# A minibinder for a DUF5069 protein

How does a small protein grip a surface where aromatic and aliphatic side chains lie among charges of both signs? Covering the greasy patches pays, but polar groups that lose their water need new partners. That is the problem at this site on a DUF5069 domain-containing protein from Verrucomicrobiota.

Target: MPSVPGLRSAREKVGRLVYFGRMLDKVRLHARGLLPPDFVTNLGYGVPRSLDGRCCTFLGVRYEALVARVLQGGSDEEILAWAHANGTPRSDADCELFNAFMSKRGWRDDGSETLRRRIVEFGLTGKPIDTYFDLFDYDEGRAS

Starting binder: GLSDEELYERFLEFLKRKGVDVSNPDVVKAMFKQFKKYMKKHGLDAEDYLNDPKADISDFVIER

Modelled complex:
Amino acid sequence: MPSVPGLRSAREKVGRLVYFGRMLDKVRLHARGLLPPDFVTNLGYGVPRSLDGRCCTFLGVRYEALVARVLQGGSDEEILAWAHANGTPRSDADCELFNAFMSKRGWRDDGSETLRRRIVEFGLTGKPIDTYFDLFDYDEGRAS
Amino acid sequence: GLSDEELYERFLEFLKRKGVDVSNPDVVKAMFKQFKKYMKKHGLDAEDYLNDPKADISDFVIER
């Protein structure tokens, strides 16, 4: 997959959370018509076990509400503060559990078989990819 | 075979059976496009696939 300008790594944090910034980038890119179709299918509307869906469930906000808030503008930090205020307040310890789950997704879990298939499909056989976050970085040109 | 419109309706029923929220038309249309691409790439009969209880949306919905 060619790189997607404006899409950050899933590893990058906003506040204490991995992935959240990437989710916001996908919302912004989709609103501009710049999100590739494979990414549109994965937006947090329709796939409850997607990473978007898991992030929204963790924060206790509906994906549609998050989209509406992102489109009002403001910084990533302002949007995260909104999510905490309008959803489930999350402790630092909660965030550590979330980060561990998200960053290890695909490693020795029920996503591992699909991840192995994706590695081959993306032409990345032989790369040190153990998780979906690894896969994204190799596929999108952040790692080589 | 089915018309594209009839196939789309069967596809919606399939997604609902798999527990997918179908309320956003942009997302569903993107999924349908990827589904058709997957069928063509692998030489699969779309109607047979949608009737197969073992079919899995991970075939055409790729984690991103």

All structures and binding effects here are computed, not measured. Changes always refer to the binder, and each mutant is made from the best design so far, the incumbent.

## The binder's loop and tail

Binder N24 rests on target Y45, D59 forms a salt bridge with target R117, and E63 lies against target Y132 and F136. What do N24T, D59V and E63D do together? Predicted binding is unchanged. T24 keeps its contact and V59 loses the bridge, while D63 pairs with target R118 and hydrogen-bonds to Y132. One ion pair may offset the other.

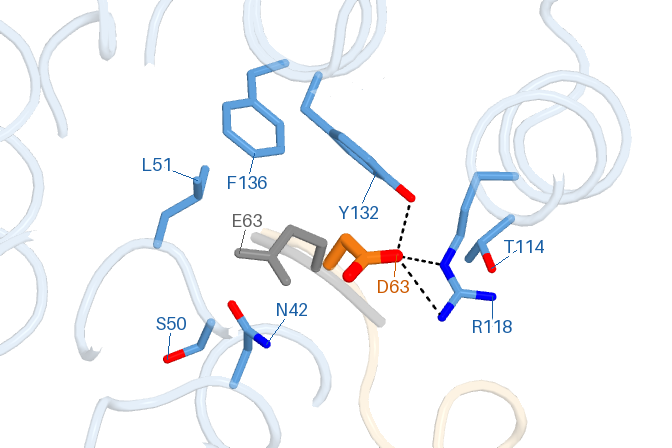
E63D near target R118, Y132 and F136, with the old side chain gray, the new one orange and target residues blue. Throughout, dashed lines are the polar contacts of just the one model drawn; the text follows the consensus of the predictions, so the two can differ.

Binder D21 makes a backbone hydrogen bond with target G46 but sits near the like-charged target E64. What if D21Y joins N24Q and D59N, at the Y45 and R117 contacts? The prediction stays level. All three contacts fade, so either they matter little or relief from repulsion compensates.

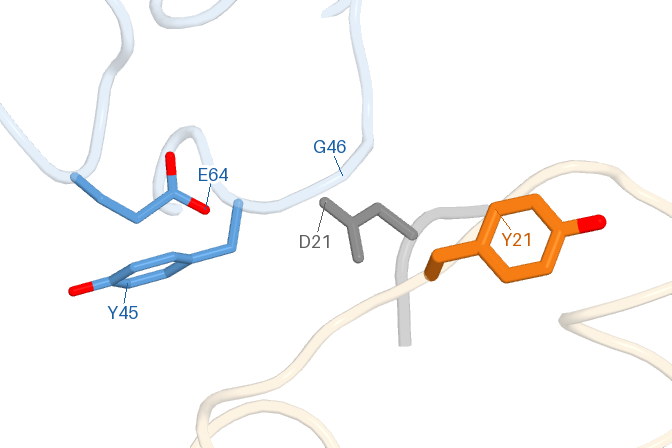
D21Y with target Y45, G46 and E64.

Binder I62 nestles against target R118 and F122, its backbone bonded to target N42. How does I62V fare? Predicted binding holds steady. Valine keeps these contacts, suggesting the extra carbon is dispensable.

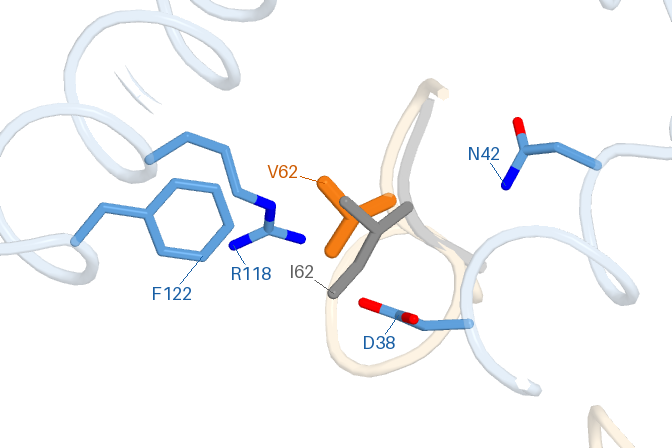
I62V with target N42, R118 and F122.

The binder's terminal R64 forms salt bridges with target D38 and D139, lies against D38, F39, N42 and F122, and bonds to K26 and N42 through its backbone. What follows from R64Q? It comes out behind in the prediction. Glutamine has only contact with target F39 and a backbone bond to R22, so losing charge pairing and packing together probably costs it.

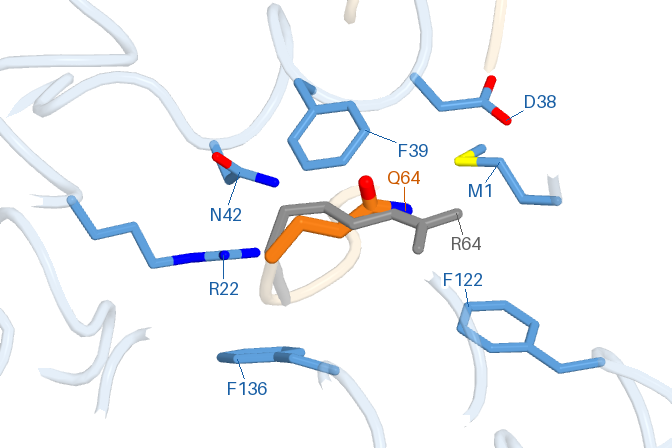
R64Q with target R22, D38, F39 and N42.

Binder Y38 has no lasting target contact. What happens when Y38M accompanies I62V and R64Y in the tail? Predicted binding is reduced, and the complex cannot be modelled reliably. Since I62V alone is neutral, the other changes are likelier causes.

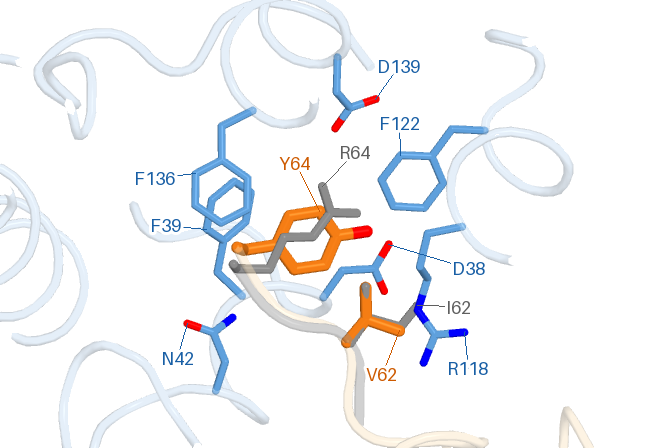
R64Y and I62V with target D38, F39, R118 and F122.

What does R64L do in place of the arginine that bridges target D38 and D139? Predicted binding is about the same. Leucine loses both bridges but lies against target D38 and F39, with a backbone bond to R22. The charge is apparently replaceable, perhaps because leucine offers more nonpolar surface than glutamine.

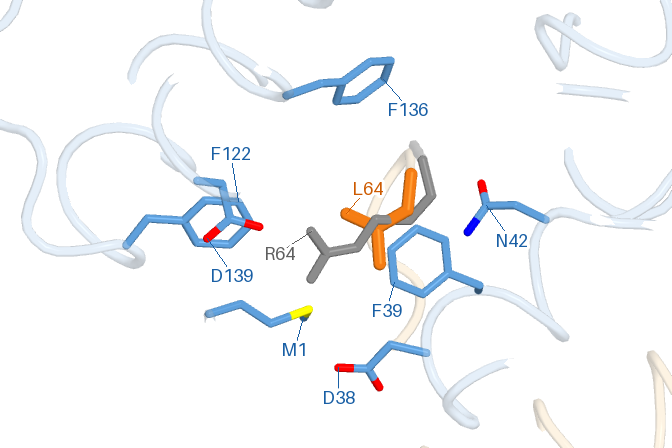
R64L with target D38, F39 and D139.

## The second helix and the flanking loops

Q34, on the binder's second helix, hydrogen-bonds to target D38. How does Q34Y compare? The prediction shows a tie. Tyrosine spreads over target P37, D38 and T41 and bonds to the D38 backbone, but the tail's contacts with target N42 shift, possibly cancelling any gain.

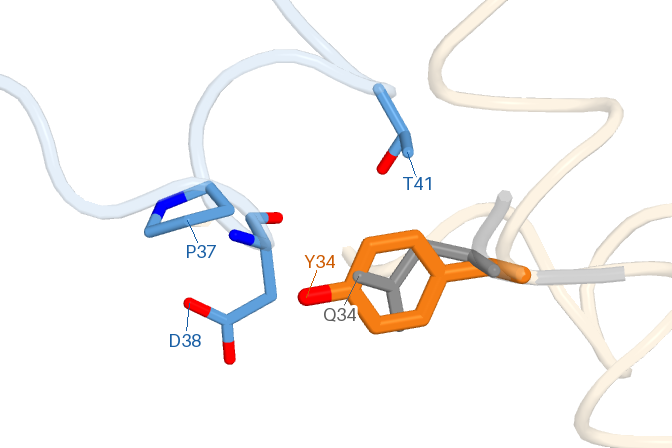
Q34Y with target P37, D38 and T41.

Binder V61 touches target T41 and V47, E63 the aromatic Y132 and F136, and N24 the ring of Y45. What comes of N24D, V61P and E63P? This mutant falls behind in the prediction, with no dependable placement. Prolines could distort a tail that binds partly through its backbone, though no change is isolated.

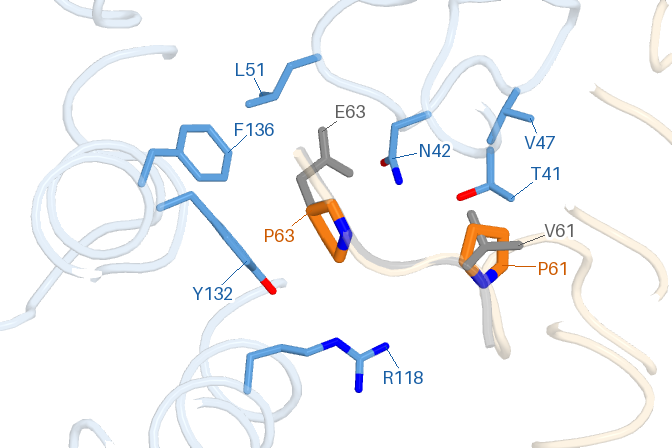
E63P and V61P with target T41, V47, Y132 and F136.

Binder I62 lies against target R118 and F122. What does I62D make of these neighbours? Predicted binding is reduced, and the geometry becomes uncertain. Despite the nearby arginine, a carboxylate is probably a poor substitute for hydrocarbon beside a phenyl ring.

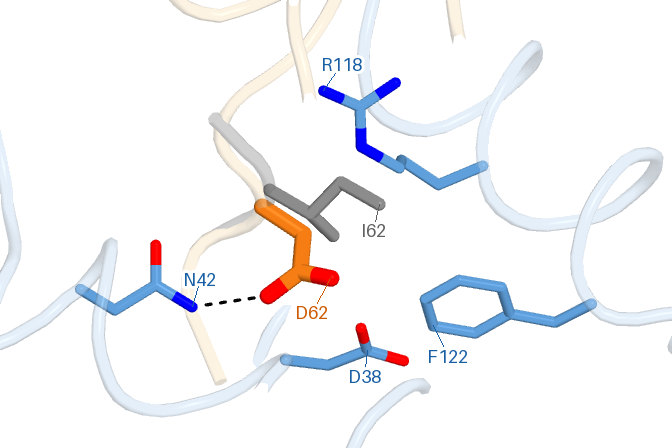
I62D with target R118 and F122.

Binder G19 only grazes target P48. Does adding a side chain with G19M matter? Predicted binding is unchanged. Methionine also just skims P48, suggesting this position lies at the interface's edge.

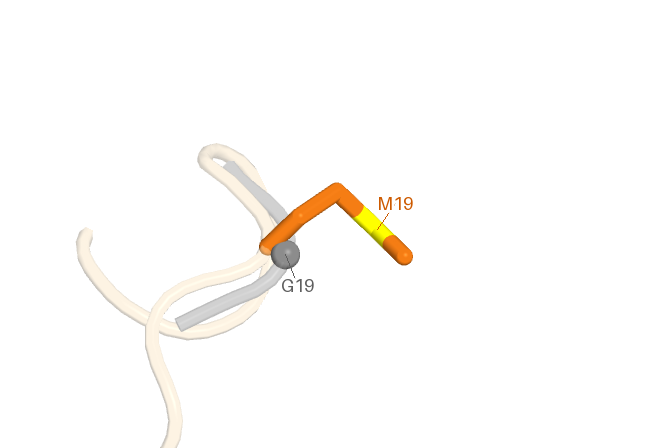
G19M, with no target residue near enough to draw.

Binder Q34 and R64 both engage target D38, while V61 sits on target T41 and V47. What about Q34W, V61Y and R64D together? The mutant comes out far behind in the prediction, without a trustworthy structure. Aspartate may be repelled by target D38 and D139, and the rings may crowd the interface, but these effects cannot be separated.

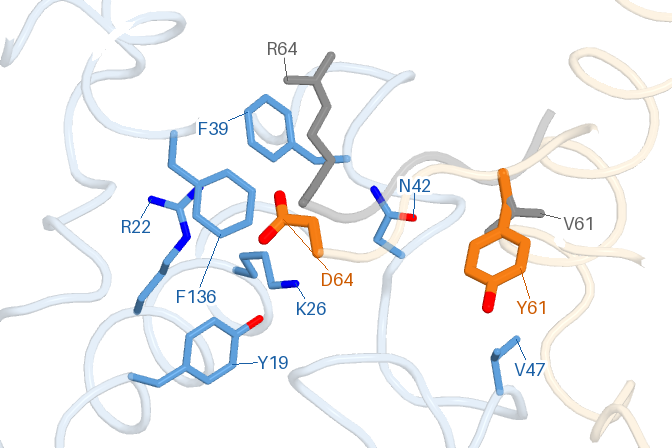
R64D and V61Y with target K26, F39, N42 and V47.

Binder A30 presses its methyl group against target V40. How does A30D perform? Predicted binding is reduced, and the binder's position is unresolved. Putting a larger, charged group against valine is a plausible penalty.

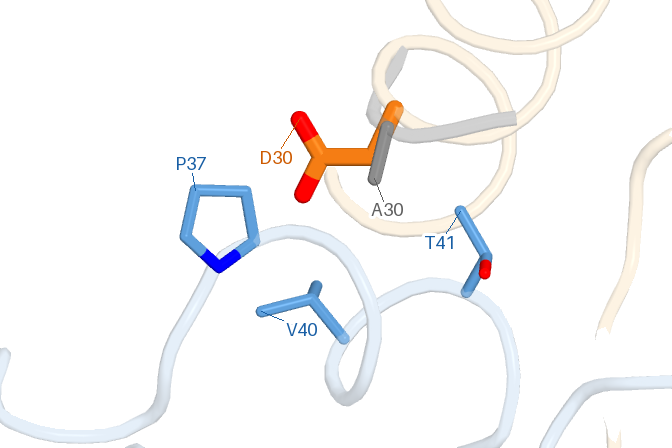
A30D with target P37, V40 and T41.

What if I62M replaces the branched side chain on target R118 and F122 with a flexible one? The prediction barely moves. Methionine keeps both contacts and the backbone bond to target N42. With the valine and aspartate results, this suggests that hydrophobicity matters more than exact shape.

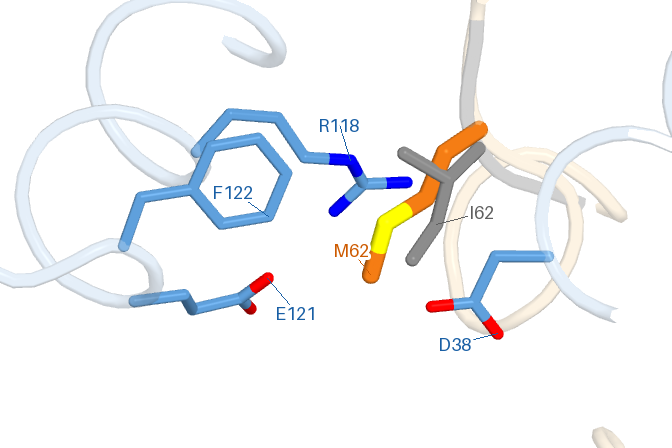
I62M with target R118 and F122.

A30S, E63M and R64F alter the binder's contacts with target V40, the Y132 and F136 rings, and the acids D38 and D139, respectively. What is their joint effect? Predicted binding is greatly reduced. No reliable model emerges to show which change is responsible.

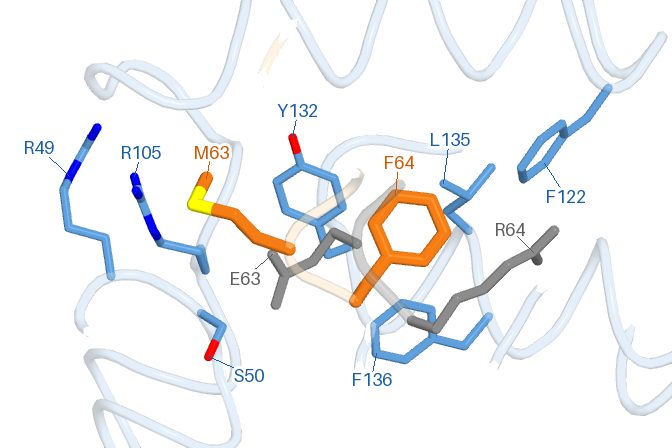
R64F and E63M with target F122, Y132 and F136.

How does A30W fare where the binder's alanine meets target V40? It comes out behind in the prediction, with its arrangement in doubt. Tryptophan is largely nonpolar, so the likely difficulty is fitting its bulk into a close contact.

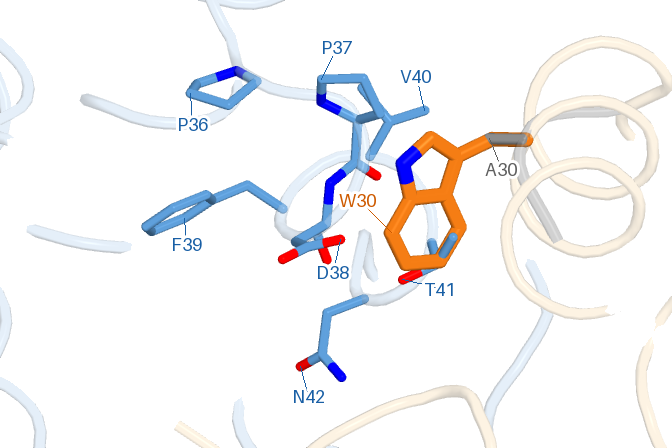
A30W overlaid on the incumbent's pose, with target P37, V40 and T41.

Binder V20 brushes target G46, M31 rests on target T41, and R64 bridges target D38 and D139. What do V20A, M31L and R64Y yield? Predicted binding is reduced, and the complex is poorly defined. Every mutant with an aromatic residue at binder position 64 has lost ground, although each carries other changes.

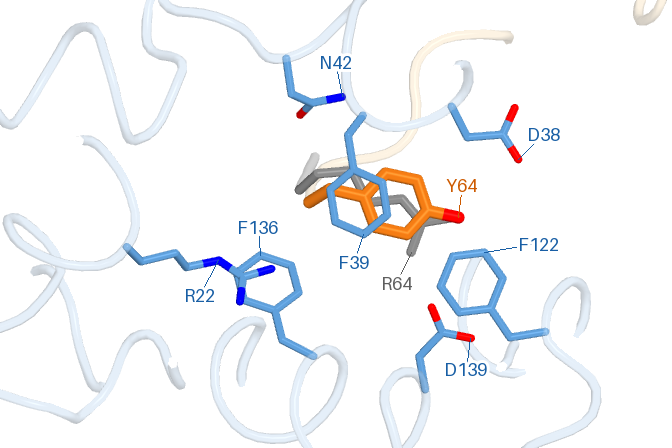
R64Y with target D38, F39 and D139.

## Contacts around target T41, P48 and L51

Binder M31 leans on target T41 without a hydrogen bond. What does M31Q do? Predicted binding is improved, and this mutant becomes the incumbent. Glutamine retains the contact and bonds to the T41 backbone. Its amide probably satisfies a polar group that methionine could merely cover.

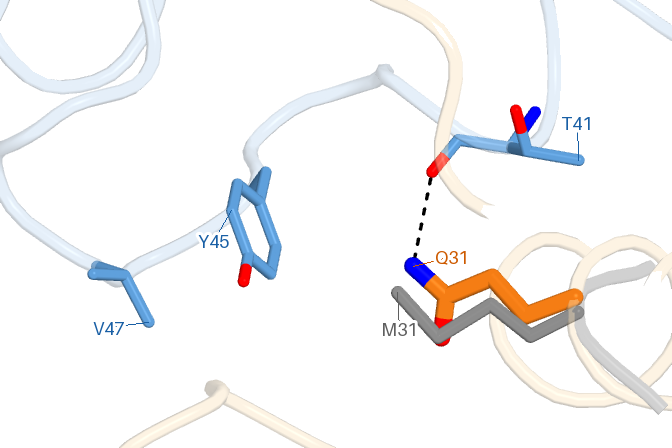
M31Q with target T41, Y45 and V47.

In this incumbent, binder V20 touches target Y45, and S58 bonds to target R117 and, through its backbone, R118. Binder E63 lies against target S50, L51 and Y132, bonding to N42 and the L51 backbone. What follows from V20A, S58T and E63I? Predicted binding is greatly improved, so all three are carried forward with M31Q.

A20 now meets target P48, and binder D21 makes a backbone bond with target Y45. T58 keeps only the R118 bond, while I63 sits on target L51 and Y132. Replacing a carboxylate with hydrocarbon on that greasy patch is an attractive explanation, but no change is tested alone.

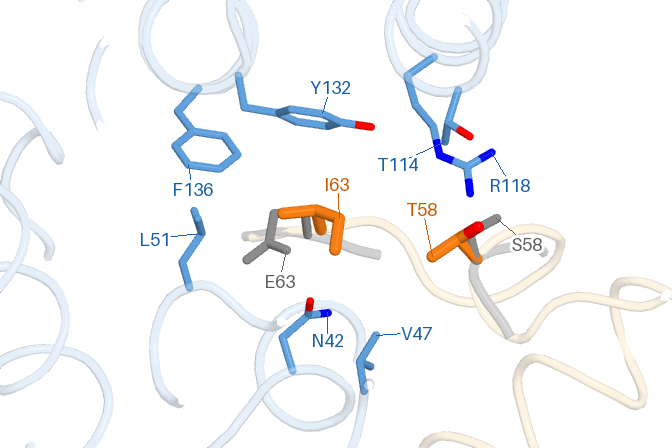
E63I and S58T with target L51, R118 and Y132.

Binder D26 now hydrogen-bonds to target H30, A30 fits against target V40 and T41, and D59 pairs with target R117. How do D26Q, A30L and D59E compare? They come out far behind in the prediction and are dropped. Q26 scarcely reaches H30, L30 keeps only V40, and E59 swaps the salt bridge for a backbone bond to target R118. Longer side chains may spoil the fit, though the blame cannot be divided.

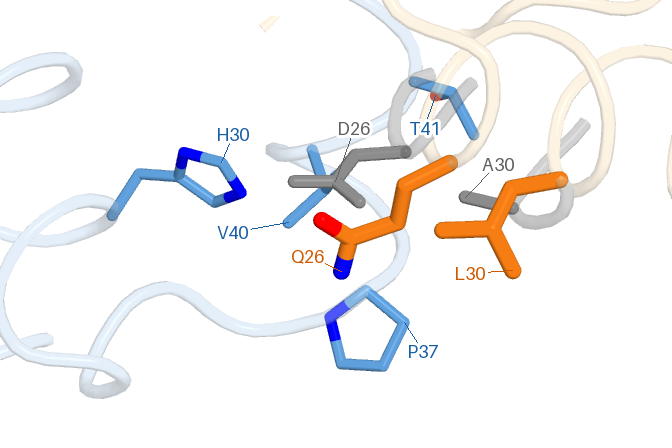
A30L and D26Q with target H30, V40 and T41.

## What this target wants

The best design carries V20A, M31Q, S58T and E63I. It is far ahead of the start in predicted binding, with a confidently modelled interface.

Final binder: GLSDEELYERFLEFLKRKGADVSNPDVVKAQFKQFKKYMKKHGLDAEDYLNDPKADITDFVIIR

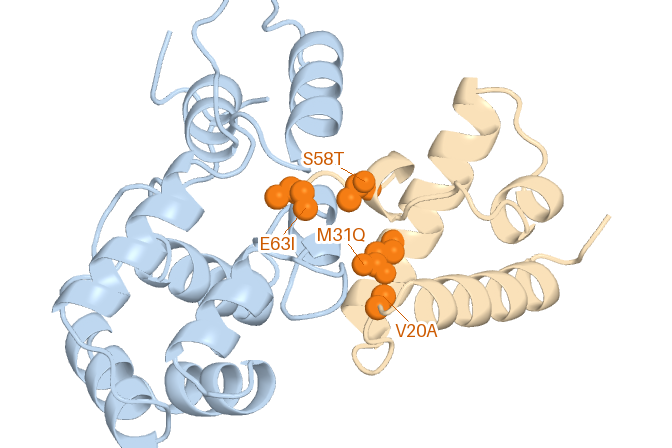
The final complex, with the target pale blue, the binder pale orange and side chains that differ from the start as orange spheres.

The binder's second helix and tail carry the interface. On the helix, the predictions favor small alanine at position 30 against target V40, and glutamine at 31 to bond with the backbone of target T41 and G46. Position 34 accepts glutamine or tyrosine.

In the tail, they favor retaining V61 on target T41 and V47, and isoleucine, valine or methionine at 62 against target R118 and F122. Isoleucine at 63, on target L51 and Y132, is favored in combination with A20 and T58. At 64, arginine pairs with target D38 and D139, though leucine is tolerated.

The predictions argue against aspartate at binder positions 30 or 62, tryptophan at 30 and glutamine at 64. Tail prolines, aromatics or aspartate at 64, and joint lengthening at 26, 30 and 59 also look unfavorable, with the caveat that they appear only in combinations.